The starting design is a 79-residue helical minibinder directed at the addiction module toxin RelE. The calculation cannot place it on the target with confidence, so it begins with no dependable contacts. All structures and outcomes here are computed, and none has been measured in an experiment.

Target sequence: MRVEYDPDFLKQLKKLDVRIRNRFKKVIIIFSKDPNNSVLNNHKLKDEWVGYRSIDVTNDYRAIYEEVKVGNETFAYFSAFGTHEELYSSIN

Starting binder: NSEEYSEEEIVKLLKERIKELTEEIRKSGNVKAFLEAFYTVRKARRRSKKKSLEERLKIAEQAVEELEEILRKVKEEQQ

Computed backbone of the complex, before any changes:
């Protein structure tokens, strides 16, 4: 799975504890090889997050992305990173 | 140029135009162009947060112009 990042996503990662950033680096390697790996808990979001998917980074932190299909390719565009509570209150 | 449209109505029209342009670029199958379009839209949304209606209007107009240029380049490559 090809991966692209929104600048806001990268800025949020840079503000966090290095342990969380390192965990994301490991998670994204797993995601790139197999986005359906069960450790990711990859699932569609509902309600105000319709059209987005979530993967688990830590017990609390989530990375939010969209699947984007262009021609024969599908890529993941990561747009939000935060705790479950933070993301529920700030979707855009 | 008509002053009968409110600035809110113009912003809504521009957002609809942005969606139309982005979808047309998506349908072209040009992955690089679509990534540029998608990034342009996301940048416009980020810049619009906590901005006045007038500033949001200008940001939306800029986004439309950028998307039109991307689409123009895509159509040239297909010919």
């Amino acid at each position: 799975m090809r991966v692209e990042y929104d600048p806001d996503f990268l800025k949020q990662l840079k503000k966090l504890d290095v342990r969380i950033r390192n965990r994301f680096k490991k998670v994204i390697i797993i995601f790139s090889k197999d986005p359906n790996n069960s450790v990711l808990n990859n699932h569609k979001l509902k309600d105000e997050w319709v059209g987005y998917r979530s993967i688990d980074v830590t017990n609390d932190y989530r990375a939010i992305y969209e699947e984007v299909k262009v021609g024969n390719e599908t890529f993941a565009y990561f747009s939000a990173f935060g705790t479950h509570e933070e993301l529920y209150s700030s979707i855009n | 140029n008509s002053e009968e449209y409110s600035e809110e109505e113009i912003v809504k029209l521009l957002k609809e135009r942005i969606k139309e342009l982005t979808e047309e670029i998506r349908k072209s199958g040009n992955v690089k162009a679509f990534l540029e379009a998608f990034y342009t839209v996301r940048k416009a949304r980020r810049r619009s947060k906590k901005k006045s209606l007038e500033e949001r209007l200008k940001i939306a107009e800029q986004a439309v112009e950028e998307l039109e240029e991307i689409l123009r380049k895509v159509k040239e490559e297909q010919q």

Each round makes one mutation in the baseline, the best design so far, and is judged against it.

## Round 1: Arg42 to alanine

With alanine in place of Arg42, in the binder's second helix, computed binding goes down. A long, positively charged side chain shrinks to a methyl group. Neither version docks reliably, so the loss cannot be traced to a contact.

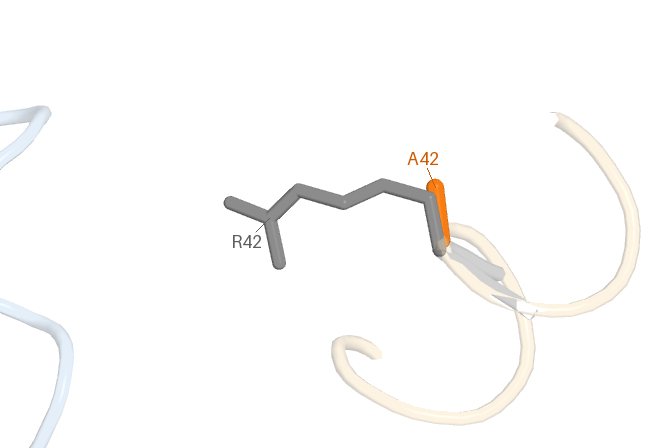
Alanine (orange) replaces Arg42 (gray), with the old binder overlaid on the new pose; target residues, blue in these close-ups, are too distant to appear. Dashes in these pictures mark polar contacts in a single prediction; the text goes by what most predictions agree on, which may be fewer bonds.

## Round 2: Tyr39 to alanine

Alanine in place of Tyr39, in the same helix, is predicted to be tolerated. The mutant can be placed on the target, with Ala39 just brushing the target's Asp6, Pro7 and Tyr77. Such light contact brings no clear gain, and the baseline keeps its tyrosine.

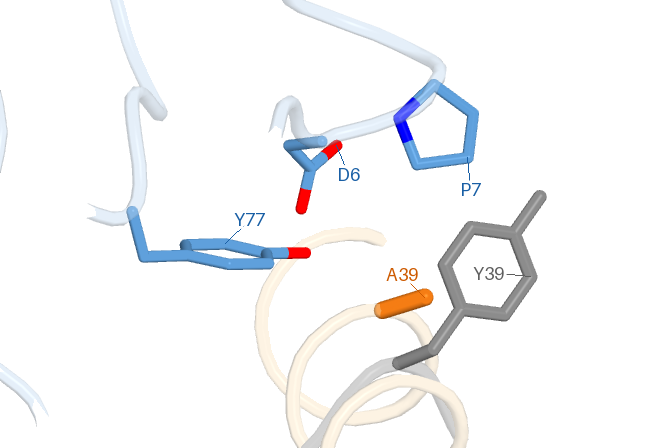
Alanine in place of Tyr39, with target Asp6, Pro7 and Tyr77.

## Round 3: Tyr39 to methionine

Methionine in place of Tyr39 is disfavored by the calculation. It trades an aromatic ring for a flexible, nonpolar chain, and the pose stays uncertain. Since the smaller alanine is tolerated, loss of the ring alone is an unlikely explanation.

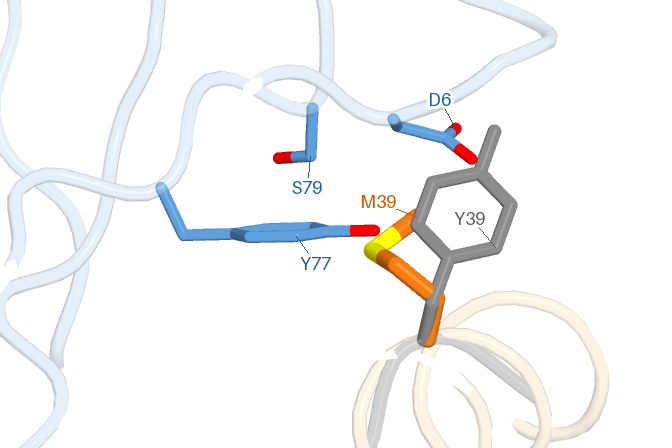
Methionine in place of Tyr39, with the old binder overlaid on the new pose, beside target Asp6, Tyr77 and Ser79.

## Round 4: Arg42 to histidine

Histidine in place of Arg42 leaves computed binding about level and is not kept. The binder still has no settled position. Histidine is mostly neutral and, unlike alanine, can form side-chain hydrogen bonds, which hints that polarity matters more here than positive charge.

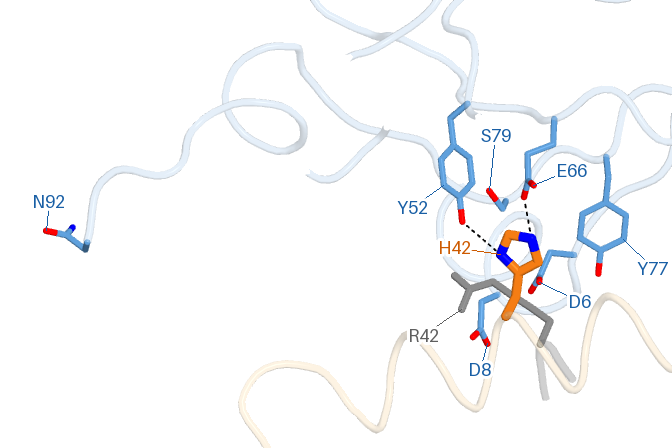
Histidine in place of Arg42, with nearby target residues including Asp6, Tyr52, Glu66 and Ser79.

## Round 5: Arg42 to leucine

With leucine in place of Arg42, the design is predicted to bind worse. The pose remains unresolved, but both nonpolar replacements have now lost ground, suggesting that hydrophobic bulk cannot stand in for a polar group.

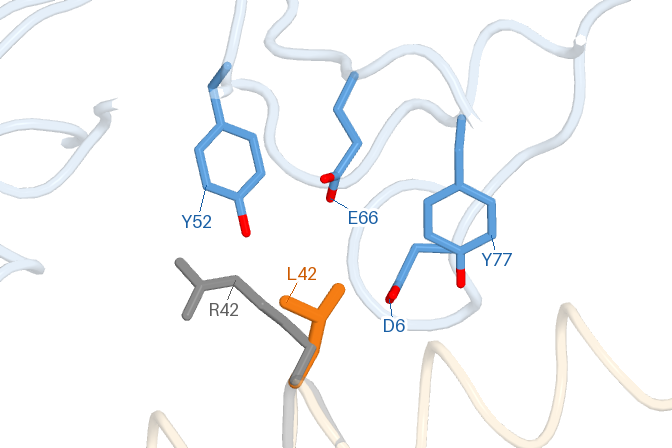
Leucine in place of Arg42, with the old binder overlaid on the new pose, beside target Asp6, Tyr52, Glu66 and Tyr77.

## Round 6: Phe34 to valine

Valine in place of Phe34, early in the second helix, makes little difference to predicted binding. The mutant does take up a definable position, with Val34 resting against the target's Val70. Two small hydrophobic side chains are a natural match, but the pairing brings no clear advantage and is not carried forward.

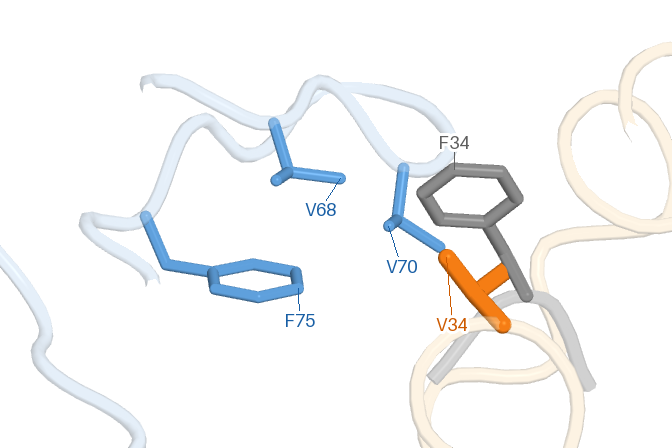
Valine in place of Phe34, with target Val68, Val70 and Phe75.

## Round 7: Arg46 to histidine

Histidine in place of Arg46, late in the second helix, is predicted to be damaging. The side chain loses reach and most of its positive charge. With the docking uncertain before and after, no particular interaction accounts for the drop.

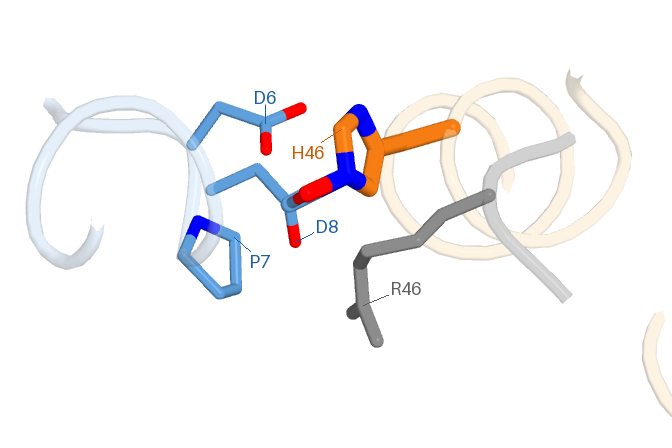
Histidine in place of Arg46, with target Asp6, Pro7 and Asp8.

## Round 8: Arg46 to tyrosine

Computed binding also falls with tyrosine in place of Arg46. Again there is no trustworthy pose to inspect. Tyrosine is large and can donate a hydrogen bond, so those properties alone seem insufficient here.

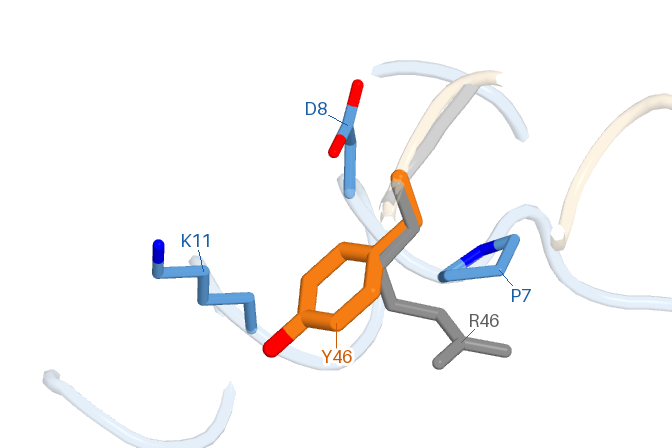
Tyrosine in place of Arg46, with the old binder overlaid on the new pose, beside target Pro7, Asp8 and Lys11.

## Round 9: Lys49 to histidine

Histidine in place of Lys49, in the loop after the second helix, is neutral in the calculation. The binder's placement is still unclear. This positive charge appears dispensable, but nothing is gained and the lysine stays.

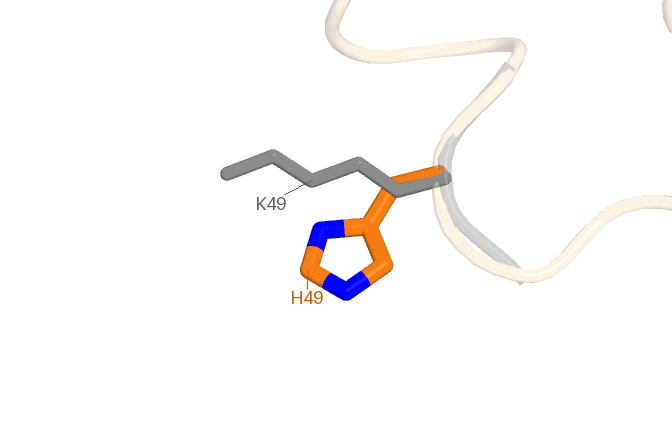
Histidine in place of Lys49, with the old binder overlaid on the new pose and no target residue near enough to draw.

## Round 10: Arg46 to methionine

The calculation disfavors methionine in place of Arg46. Neither design yields reliable contacts. Methionine keeps much of arginine's length and flexibility, so the missing charged tip is a plausible cause.

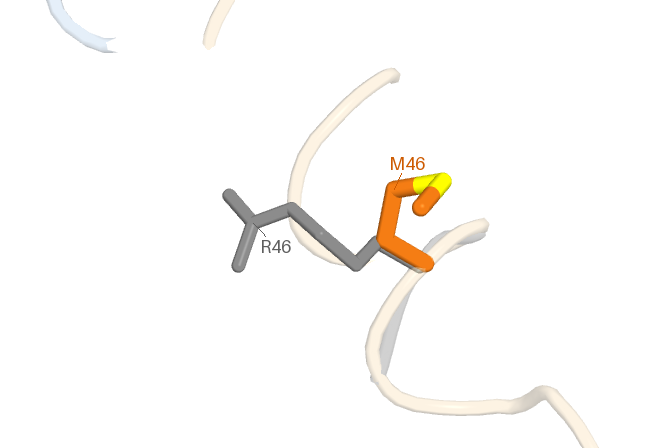
Methionine in place of Arg46, with the old binder overlaid on the new pose and no target residue in range.

## Round 11: Arg42 to glutamate

Glutamate in place of Arg42 lowers computed binding. The charge is reversed and the pose remains in doubt. Glutamate is polar, like the tolerated histidine, so its negative charge may be the problem, perhaps through repulsion from acidic target residues.

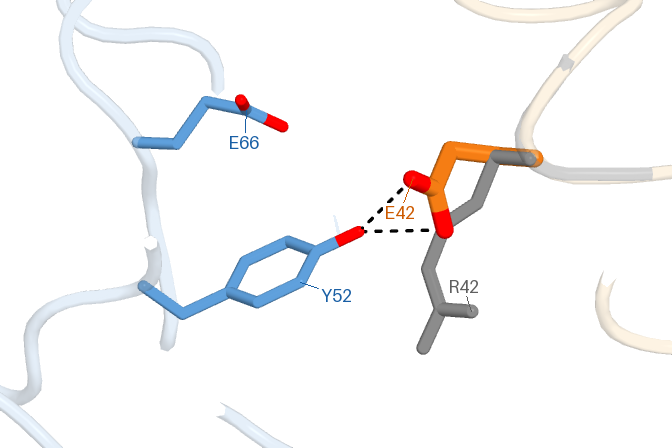
Glutamate in place of Arg42, with the old binder overlaid on the new pose, beside target Tyr52 and Glu66.

## Round 12: Phe38 to lysine

Lysine in place of Phe38, midway along the second helix, is predicted to be tolerated but is not adopted. Exchanging a hydrophobic ring for a charged chain is a substantial change. In a binder with no defined docking position, however, the result says little about what this site prefers.

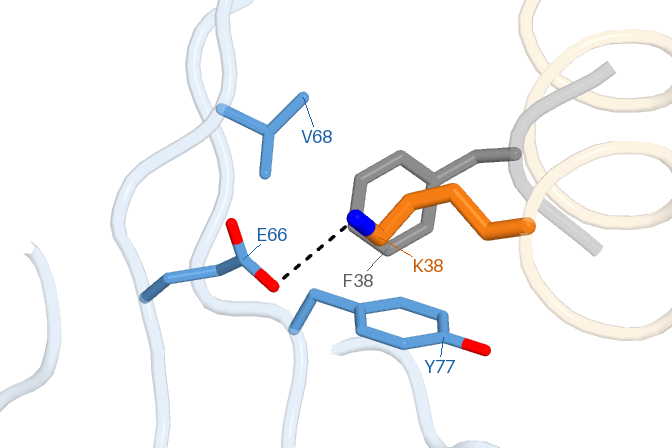
Lysine in place of Phe38, with target Glu66, Val68 and Tyr77.

## Round 13: Arg46 to alanine

With alanine in place of Arg46, predicted binding drops, and the complex is still unresolved. Aromatic, flexible and small replacements have all been disfavored. The simplest inference is that this position needs arginine's long, positively charged side chain.

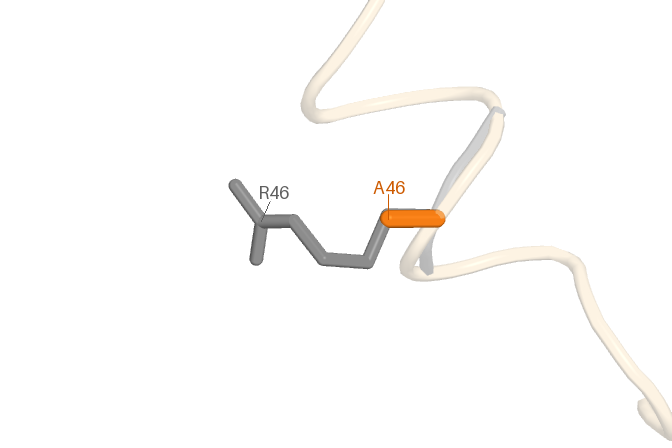
Alanine in place of Arg46, with the old binder overlaid on the new pose and no target residue close by.

## Round 14: Arg42 to asparagine

Asparagine in place of Arg42 is predicted to be advantageous, and this design becomes the baseline. The binder now has a discernible pose, with Asn42 lightly touching the target's Asp6, Tyr52, Glu66 and Tyr77.

That patch is rich in hydroxyl and carboxylate groups, and a compact, neutral amide plausibly suits it. Alanine and leucine offer no polar partner, glutamate brings a like charge, and the larger histidine and arginine may fit less easily. The contacts are faint, so this remains an inference.

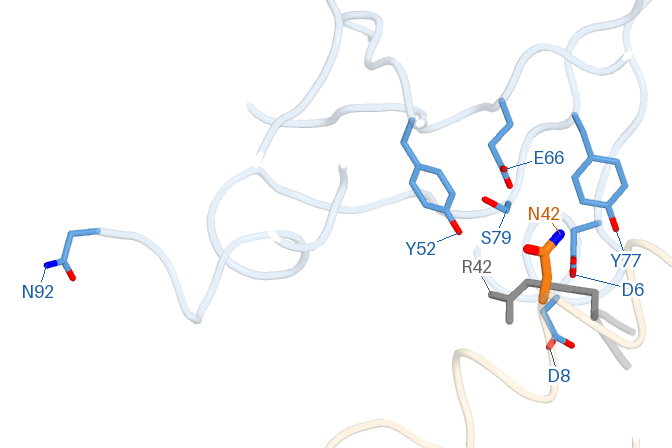
Asparagine in place of Arg42, with nearby target residues including Asp6, Tyr52, Glu66, Tyr77 and Ser79.

## Round 15: Leu35 to tyrosine

Tyrosine in place of Leu35, in the second helix, is predicted to bind far worse. In the Asn42 baseline, the leucine nestles against the target's Glu4, Phe75 and Tyr77, all on strands. With tyrosine, the calculation can no longer place the binder reliably. The longer, rigid ring and its hydroxyl probably do not fit where leucine does, so Leu35 stays.

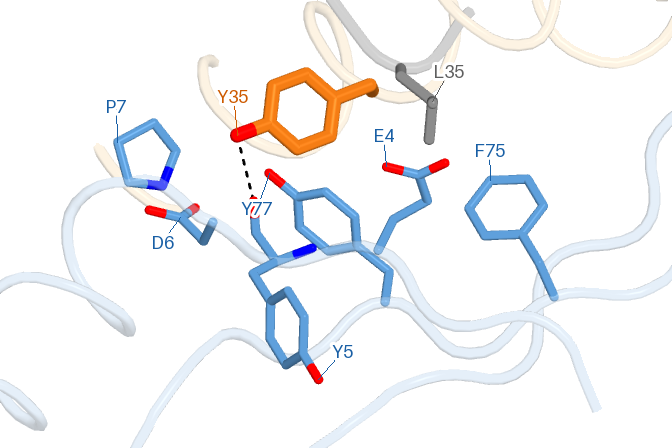
Tyrosine in place of Leu35, with nearby target residues including Glu4, Phe75 and Tyr77.

## Round 16: Phe34 to valine

With valine in place of Phe34, now alongside Asn42, computed binding goes up sharply, and the mutation is kept. Phenylalanine lies against the target's Val68 and Val70, while valine touches only Val70. New hydrogen bonds appear further along the helix: the backbone of binder Tyr39 bonds to target Tyr77, and Asn42 bonds to target Glu66 and Ser79.

The smaller side chain may let the helix settle into a position where these bonds can form. The same mutation made little difference in round 6, when Arg42 was present, so its predicted benefit depends on Asn42. A mutation that is neutral in one background can be worth retesting in another.

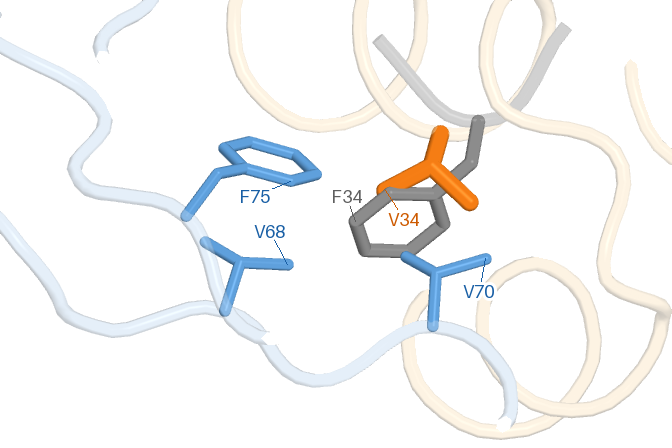
Valine in place of Phe34 in the Asn42 design, with target Val68, Val70 and Phe75.

## The resulting design

The best design carries valine in place of Phe34 and asparagine in place of Arg42. It is predicted to bind far better than the starting design, and its interface is modelled with confidence.

Final binder: NSEEYSEEEIVKLLKERIKELTEEIRKSGNVKAVLEAFYTVNKARRRSKKKSLEERLKIAEQAVEELEEILRKVKEEQQ

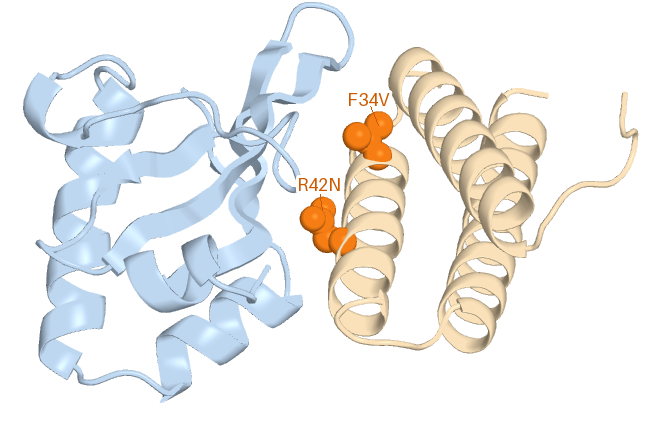
The whole final complex, with the target pale blue, the binder pale orange and the mutated side chains as orange spheres.

## What RelE wants from a binder

The predictions favor a helix laid across the target's strands, hydrophobic at one end and polar at the other. At the hydrophobic end, binder Val31 and Val34 meet target Val70, and Leu35 sits against Glu4, Phe75 and Tyr77. Moderate, aliphatic side chains are favored at 34 and 35. Tyrosine at 35 is strongly disfavored, and valine far outperforms phenylalanine at 34 once Asn42 is present.

In the middle, binder Phe38 covers target Glu66, Val68 and Tyr77, while binder Tyr39 lies over Asp6, Pro7 and Asp8. Lysine at 38 and alanine at 39 were tolerated only in the starting design, so the need for these rings in the final interface is untested. Methionine at 39 is disfavored.

At the polar end, the calculation favors a compact, neutral amide at 42, where asparagine hydrogen-bonds to target Tyr52, Glu66 and Ser79. The nonpolar and acidic residues tried there are best avoided. Position 46 favors arginine, which forms salt bridges with target Asp6 and Asp8, hydrogen-bonds to the backbone of Ser79 and touches Asn92. This may explain why every replacement lost ground, though all were made before the pose was established.

Two other binder arginines flank the site. Arg26, in the first helix, lies against target Lys69 and hydrogen-bonds to its backbone. Arg45 bonds to the backbone of target Glu48 and rests on Trp49 and Tyr52. Like Val31, neither was mutated, so the case for keeping them rests on the modelled structure alone.